# Designing a nanobody against CutA

The target is CutA, a divalent-cation tolerance protein from Planctomycetota.

Target sequence: MSDRVDDLAEDMANGLAYVTTTVANLDDAEKLAGELVSQSLAACVQIDGPITSHYRWAGKVQTSSEYRLSIKTSQKAWPRLLSKLPKMHPYEEPEIIMTKIDQFSPGYGSWVIDQTT

Starting nanobody: EVQLLESGGGEVQPGGSLRLSCAASGFIFMKSGMSWYRQAPGKQREWVSYIRGSGSTEYAESVKGRFTISRDNAKNTLYLQMSSLRAEDTAVYYCAKREQSGRKEITSLEGLVWGQGTLVTVKP

Modelled complex:
């Protein structure tokens, strides 16, 4: 494709995205991480945990043990990820939040974009 | 008041099919995730399937490929199409909604509102 270089430059200028979600157990975290990468919705998913979450539910403050998924993707892929992730998630109302990554090493950035095209 | 009324249960031969319905009222149906659970005699209730307001679905491994959950938001109705039925599928089937949605696992039994159930019997 004669305009692949122009597409990469535009995608690099748009930037990357750092997205987080959480799940209740490691098996779900690993399944979701694998699915996100296999569907090119993420270039890399890192799993941290266990973490402790405090939140209000049913009128009471509760605590839970969870695992965090740190999802590295592109701004270009973000709308598709936002559309699909709720449909793949084991929670009814999952955390799905995005932070823009405006600066990154060029080799890493081009790799992330290539993996999420 | 949340009301859930299951119907469509009955007797069926192994390998047969049934379609269950759940009429829902008392909440904004299209914004709510809905579940089917089942309880075999002498067993705990177990999660079968879940459908989001958006229409995306999840299934227990024991029913994947055989059962299809669906919804008609215009009719406030939840469905479970069951096929390739087996003796182990014999149970009372319940429609369920979590009273307050939140960061709860789809399969959690916590905080559910239940229908009265409909009996499915797969003959030996």
């Amino acid at each position: 494709m004669s305009d692949r270089v122009d597409d990469l430059a535009e995608d690099m200028a748009n930037g990357l995205a750092y997205v987080t979600t959480t799940v209740a157990n490691l098996d779900d975290a690993e399944k979701l991480a694998g699915e996100l990468v296999s569907q090119s919705l993420a270039a890399c998913v890192q799993i941290d945990g266990p973490i402790t979450s405090h939140y209000r539910w049913a009128g009471k403050v509760q605590t839970s043990s969870e695992y965090r998924l740190s999802i590295k993707t592109s701004q270009k892929a973000w709308p598709r990820l936002l559309s699909k992730l709720p449909k793949m998630h084991p929670y009814e109302e999952p955390e799905i939040i995005m932070t823009k990554i405006d600066q990154f090493s060029p080799g890493y950035g081009s790799w992330v974009i290539d993996q999420t095209t | 008041e949340v009301q859930l009324l299951e119907s469509g249960g009955g007797e069926v031969q192994p390998g047969g099919s049934l379609r269950l319905s759940c009429a829902a009222s008392g909440f904004i149906f299209m914004k709510s995730g809905m579940s089917w659970y089942r309880q075999a005699p002498g067993k705990q209730r177990e999660w079968v399937s879940y459908i989001r307001g958006s229409g995306s679905t999840e299934y227990a491994e024991s029913v994947k490929g055989r059962f299809t959950i669906s919804r008609d938001n215009a009719k406030n109705t939840l469905y479970l199409q069951m096929s390739s039925l087996r003796a182990e599928d014999t149970a009372v089937y319940y429609c369920a909604k979590r009273e307050q949605s939140g960061r709860k696992e789809i399969t959690s039994l916590e905080g559910l509102v239940w229908g009265q159930g409909t009996l499915v019997t797969v003959k030996p």

The site on CutA combines strands bearing Tyr55, Trp57 and Glu66 with a helix end, Pro86 to Met88, and the following loop, His89 to Pro94. It offers aromatic rings, acidic side chains and accessible backbone.

Structures are computed rather than measured, as is every verdict on whether a change helps or harms binding. Each mutant is built on and compared with the best design so far, called the template. Numbering is sequential along each chain.

## 1. R52G/G102V/E110S

The binder's Arg52, in CDR2, hydrogen-bonds to the backbone of target Pro86, His89 and Tyr91. In CDR3, Gly102 pairs with the backbone of target Glu93, and Glu110 rests against target Trp57.

This mutant is expected to reduce affinity. Its binding mode is uncertain; losing arginine's hydrogen bonds may contribute, but no change is isolated.

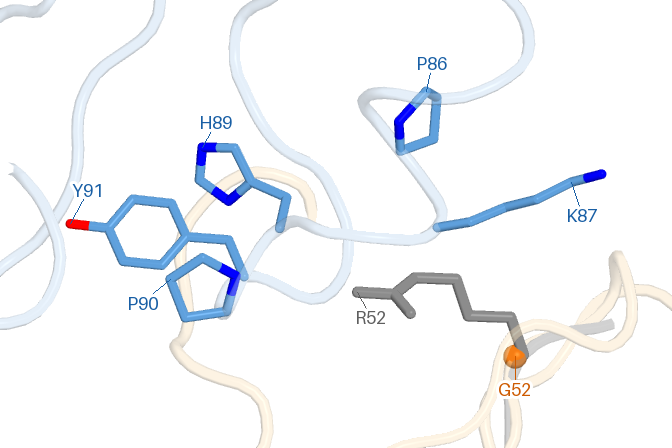
R52G overlaid on the template's pose near target Pro86, His89 and Tyr91, with the old side chain gray, the new residue orange and the target blue. The close-ups each come from a single predicted structure, whose polar contacts are dashed; the text goes by what most predictions agree on, which may be fewer bonds.

## 2. Q100G/G102F/K104I

In CDR3, Gln100 hydrogen-bonds to target Trp57 and Ala58, and Gly102 to target Glu93. Binder Lys104 lies against target Trp57 and bonds to Gln62 and the Glu92 backbone.

Reduced affinity is expected, so the starting design remains the template. Without a reliable structure, the cause stays open.

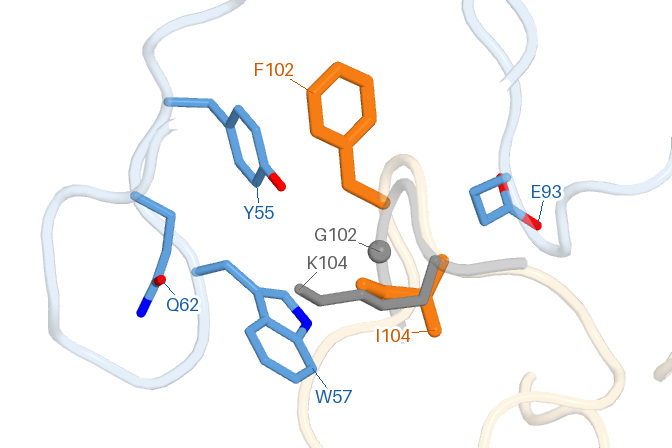
K104I and G102F beside target Tyr55, Trp57, Gln62 and Glu93.

## 3. E58N/G102L

Glu58 in CDR2 only grazes target Lys87 to His89, while binder Gly102 has its backbone bond to target Glu93.

The pair is expected to enhance affinity and enters the template. Asn58 hydrogen-bonds to the backbone of target Lys87, and the Leu102 backbone bonds to target Trp57. Binder Ser101 also gains a bond to target Glu92. An amide can donate hydrogen bonds where a carboxylate cannot, which may help, though the rearranged CDR3 contacts could matter as much.

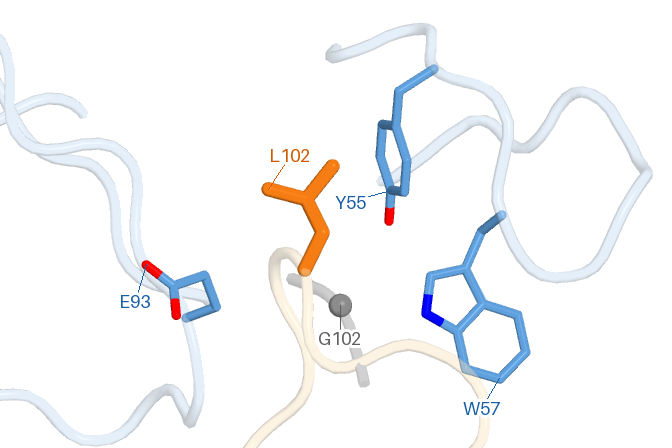
G102L with target Tyr55, Trp57 and Glu93.

## 4. K104I/I106K

Binder Lys104 contacts target Trp57, and binder Ile106 covers target Pro90 to Glu92. Both also form backbone hydrogen bonds.

Swapping these CDR3 residues is expected to enhance affinity, and both changes are kept. The backbone bonds survive, and Ile104 lies against target Trp57 and Glu92. Lys106 adds bonds to the backbone of target His89 and Tyr91, while binder Arg52 loses its bond to the latter. Lysine's ammonium group probably suits this cluster of carbonyls.

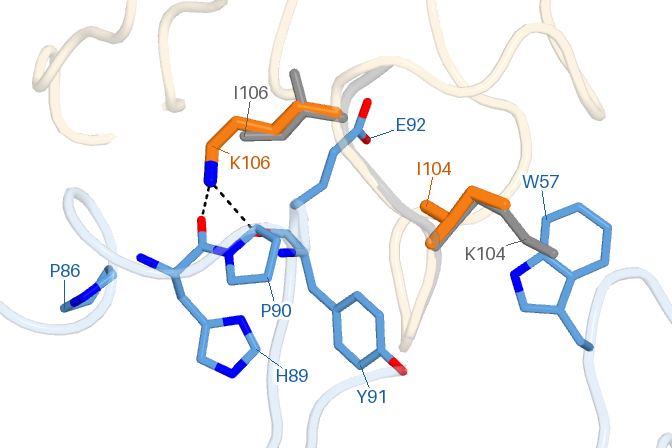
I106K and K104I with target Trp57 and His89 to Glu92.

## 5. R103L/I104Y

Binder Arg103 forms salt bridges with target Glu66 and Glu95 and touches Tyr55 and Tyr91. Its neighbor Ile104 sits against target Trp57 and Glu92.

Here the changes are expected to reduce affinity sharply. The mutant cannot be placed reliably; tyrosine may be too bulky at 104, but either change could be responsible.

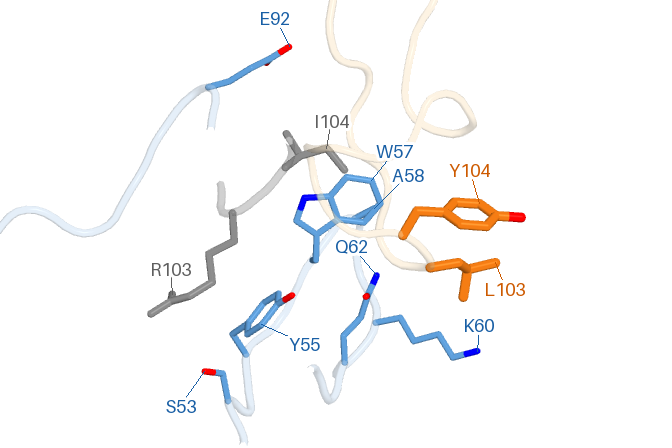
R103L/I104Y overlaid on the template's pose near target Tyr55, Trp57 and Glu92.

## 6. K31R/Q100Y/R103V

Lys31 in CDR1 makes no lasting contact. Binder Gln100 hydrogen-bonds along target Arg56 to Ala58, and binder Arg103 pairs with target Glu66 and Glu95.

A large reduction in affinity is expected, and the template stands. No dependable complex emerges to show which change is costly.

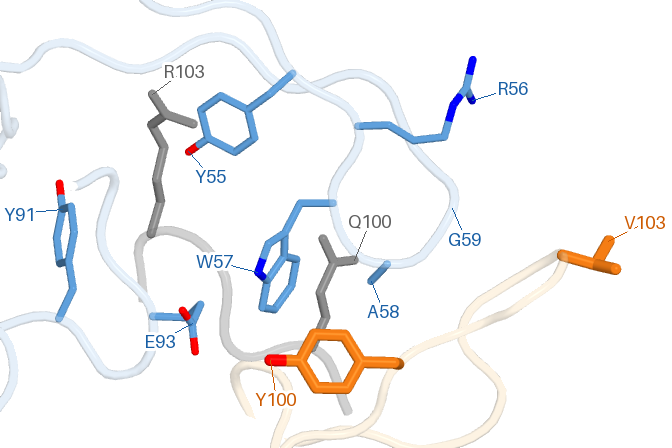
Q100Y and R103V overlaid on the template's pose near target Tyr55, Trp57 and Tyr91.

## 7. L102P/R103V/T107G

In CDR3, the Leu102 backbone bonds to target Trp57, Arg103 holds its salt bridges, and Thr107 has no steady partner.

Together these changes are expected to enhance affinity, giving a new template. Pro102 meets target Tyr55, and Val103 nestles against target Tyr55, Glu66 and Tyr91. Binder Tyr50, Arg52 and Glu99 gain hydrogen bonds to target Glu93, Glu92 and Trp57, respectively. Proline and glycine may reshape the loop so that compact packing compensates for the lost salt bridges. R103V also appears in mutant 6, a reminder not to judge one change by its group.

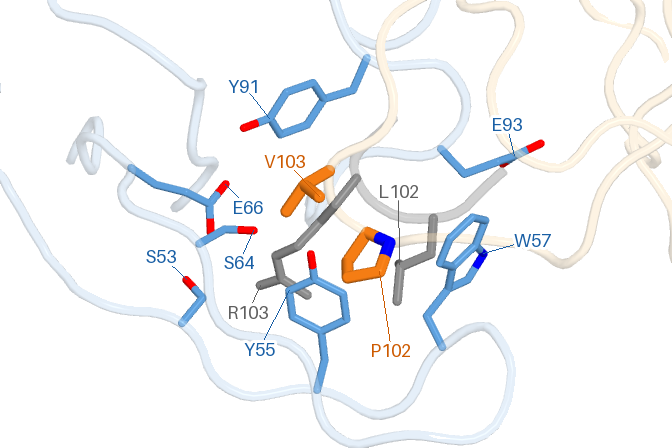
R103V and L102P with target Tyr55, Trp57, Glu66 and Tyr91.

## 8. R98S/E99R/K106A

In CDR3, Arg98 forms a salt bridge with target Glu92, Glu99 bonds to target Trp57 and Ala58, and Lys106 bonds to the backbone of target Pro86, Lys87 and His89.

Replacing them is expected to reduce affinity greatly. The new contacts are uncertain, but serine and alanine presumably lack the charge and reach to preserve the old ones.

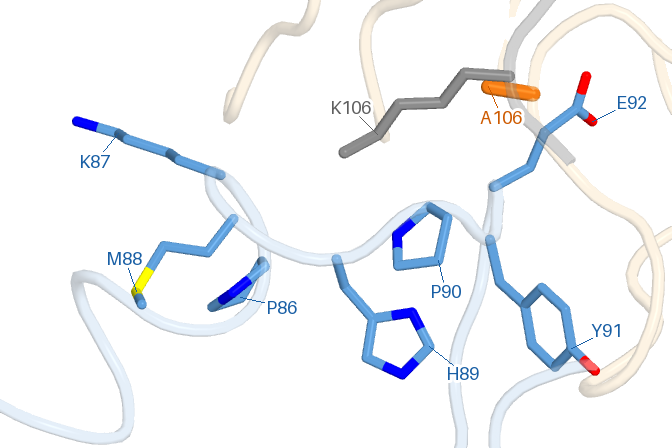
K106A beside target Pro86 to Glu92.

## 9. E110F/G111Y

Late in CDR3, Glu110 leans on target Trp57, which binder Gly111 only brushes.

The aromatic pair is expected to reduce affinity substantially. No clear binding mode is found; two large rings may crowd the tryptophan or distort CDR3.

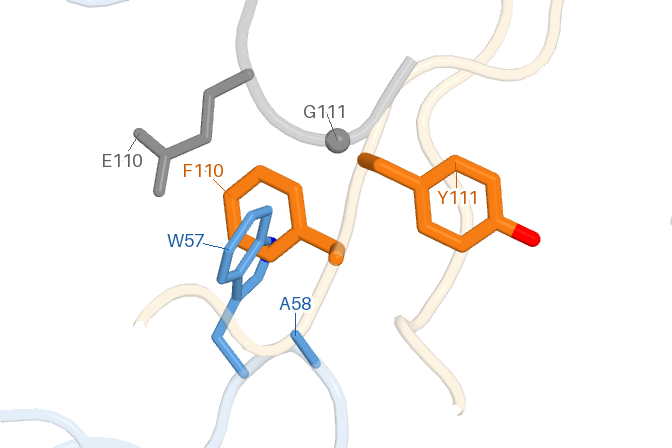
E110F/G111Y overlaid on the template's pose near target Trp57 and Ala58.

## 10. Q100N/V103Y

Binder Gln100 now contacts target Glu93, while binder Val103 meets target Tyr55, Glu66 and Tyr91.

The expected effect is reduced affinity. Asn100 only skims target Trp57, Tyr103 loses target Tyr91, and binder Pro102 trades target Tyr55 for Pro94. The shorter amide or the larger ring probably disturbs the loop's fit.

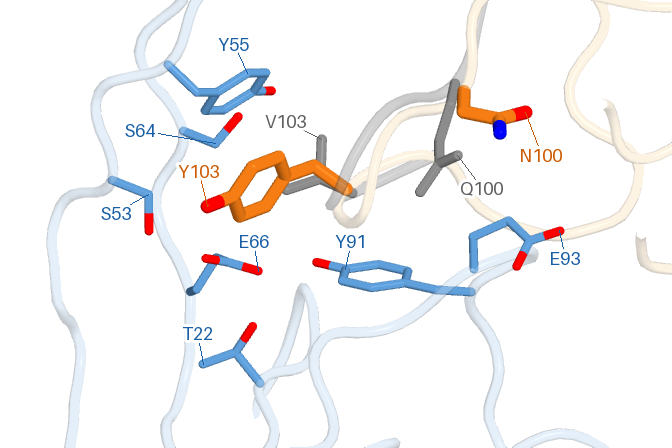
V103Y and Q100N with target Tyr55, Glu66, Tyr91 and Glu93.

## 11. Q100Y/K106I

Binder Gln100 rests on target Glu93, and binder Lys106 donates hydrogen bonds around the target's helix end.

This combination is expected to reduce affinity. Tyr100 gains a bond to the backbone of target Glu93, but Ile106 cannot make lysine's side-chain bonds. That loss is a likely cause, consistent with mutant 4.

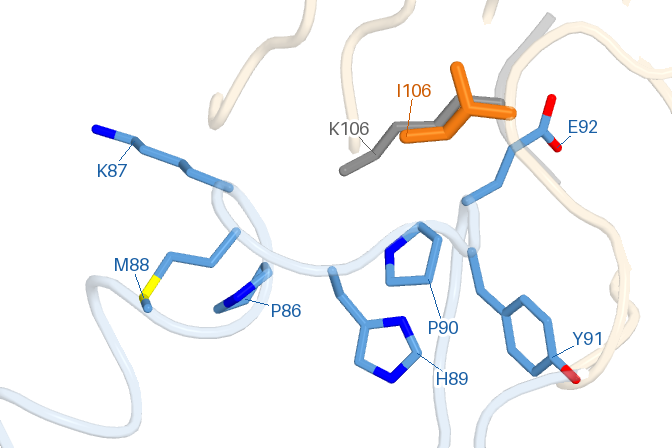
K106I beside target Pro86 to Glu92.

## 12. R98N/E110R

Binder Arg98 pairs with target Glu92, and binder Glu110 touches target Trp57.

Affinity is expected to be much reduced. With no trustworthy structure, loss of the salt bridge is only a plausible explanation, as is the charge reversal at 110.

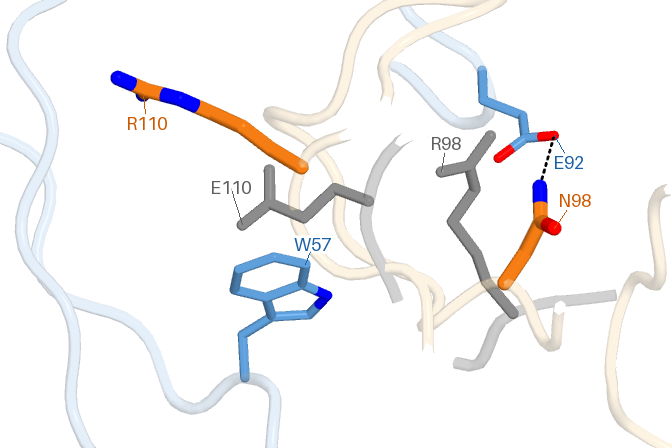
E110R and R98N with target Trp57 and Glu92.

## 13. N58D/I104Y/K106A

The binder's Asn58 and Lys106 bond to backbone around the target's helix end, while its Ile104 contacts target Trp57.

The mutant is expected to reduce affinity markedly, and its placement is unresolved. Aspartate and alanine remove side-chain donors, probably leaving target carbonyls unpartnered; tyrosine may add crowding.

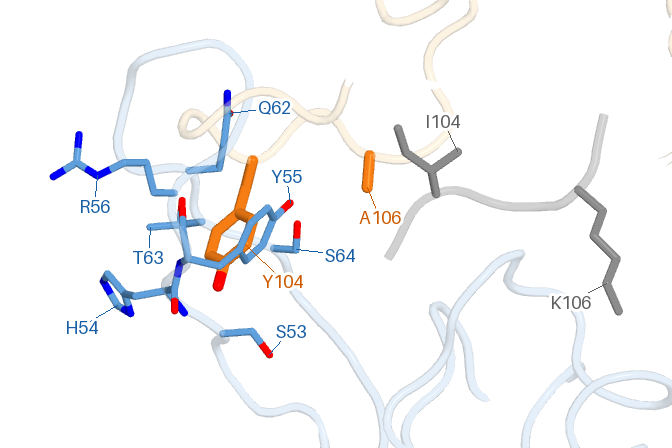
K106A and I104Y overlaid on the template's pose, with target Tyr55, Arg56 and Gln62.

## 14. N58F/E105N

Binder Asn58 bonds to the backbone of target Lys87. Binder Glu105 lies on target Pro90 and Tyr91, near the like-charged Asp28.

These changes are expected to reduce affinity steeply. Asn105 keeps the packing without the repulsion, but neither Phe58 nor binder Lys106 now hydrogen-bonds to target Lys87. Those losses may outweigh any electrostatic relief.

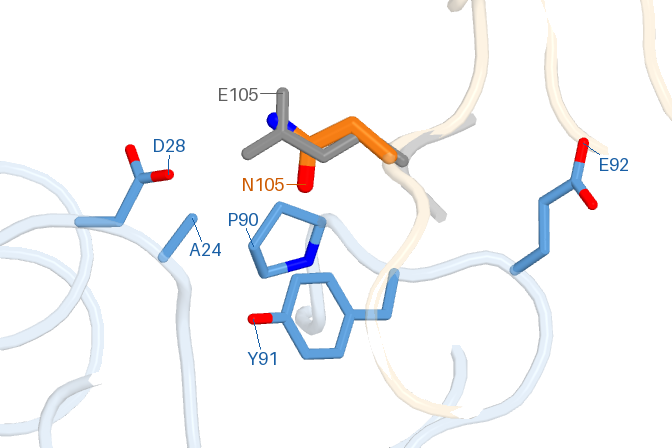
E105N with target Asp28, Pro90 and Tyr91.

## 15. V103I/G111L

Binder Val103 fits against target Tyr55, Glu66 and Tyr91; binder Gly111 scarcely reaches target Trp57.

Enlarging both is expected to reduce affinity considerably. Ile103 keeps valine's partners and Leu111 reaches target Trp57, but binder Pro102 and Glu110 lose target Tyr55 and Trp57, respectively. The added bulk seems to displace existing packing.

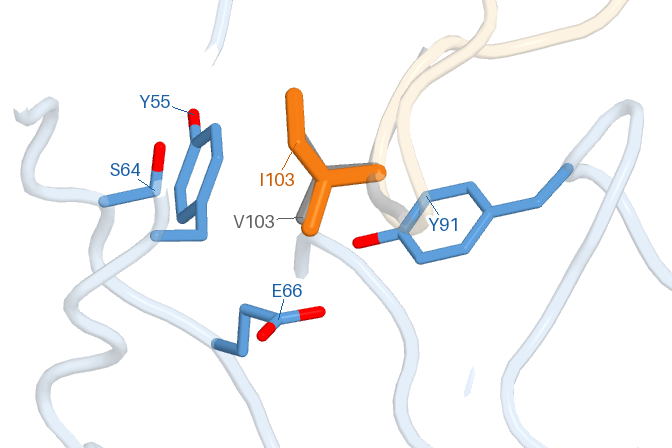
V103I with target Tyr55, Ser64, Glu66 and Tyr91.

## 16. R98G/E99R/E110D

Binder Arg98 makes the salt bridge to target Glu92, while binder Glu99 and Glu110 contact target Trp57.

Greatly reduced affinity is expected. The geometry is uncertain, though removal of the salt bridge is again a suspect, as in mutants 8 and 12.

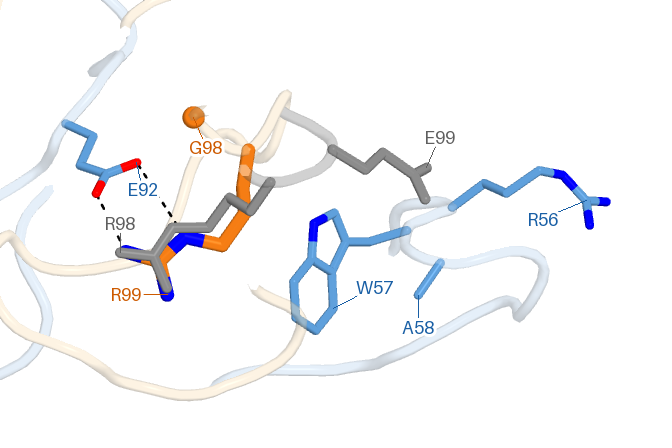
E99R and R98G with target Arg56, Trp57, Ala58 and Glu92.

## What CutA wants from a binder

The best design is mutant 7, which carries E58N/G102P/R103V/K104I/I106K/T107G and is expected to enhance affinity greatly over the start.

Final sequence: EVQLLESGGGEVQPGGSLRLSCAASGFIFMKSGMSWYRQAPGKQREWVSYIRGSGSTNYAESVKGRFTISRDNAKNTLYLQMSSLRAEDTAVYYCAKREQSPVIEKGSLEGLVWGQGTLVTVKP

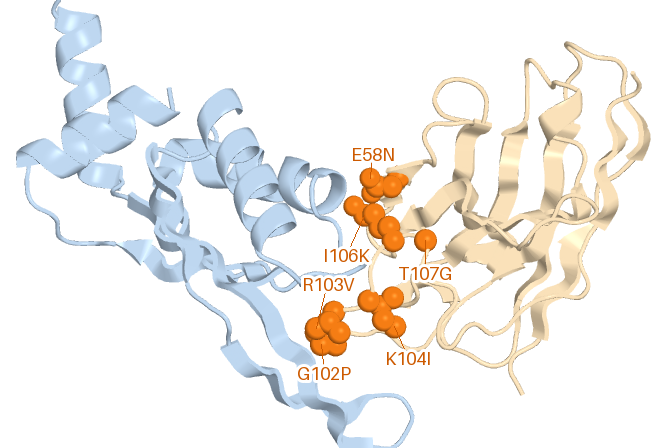
The final complex, with CutA pale blue, the nanobody pale orange and side chains that differ from the start as orange spheres.

Because every mutant combines changes, preferences at single positions are inferences. The predictions favor hydrogen-bond donors facing the target's backbone from Pro86 to Glu92, supplied by binder Arg52, Asn58 and Lys106. They also favor a positive charge at binder position 98, opposite target Glu92, and backbone pairing from binder positions 104 and 106.

Against the target's aromatic rings, they favor compact nonpolar binder residues: Pro102, Val103 and Ile104. Binder Glu99 and Glu110 stay against target Trp57, and binder Tyr50 and Gln100 against target Glu93.

They disfavor removing those donors or binder Arg98, placing tyrosine at binder positions 100, 103 or 104, and adding bulk at 110 or 111.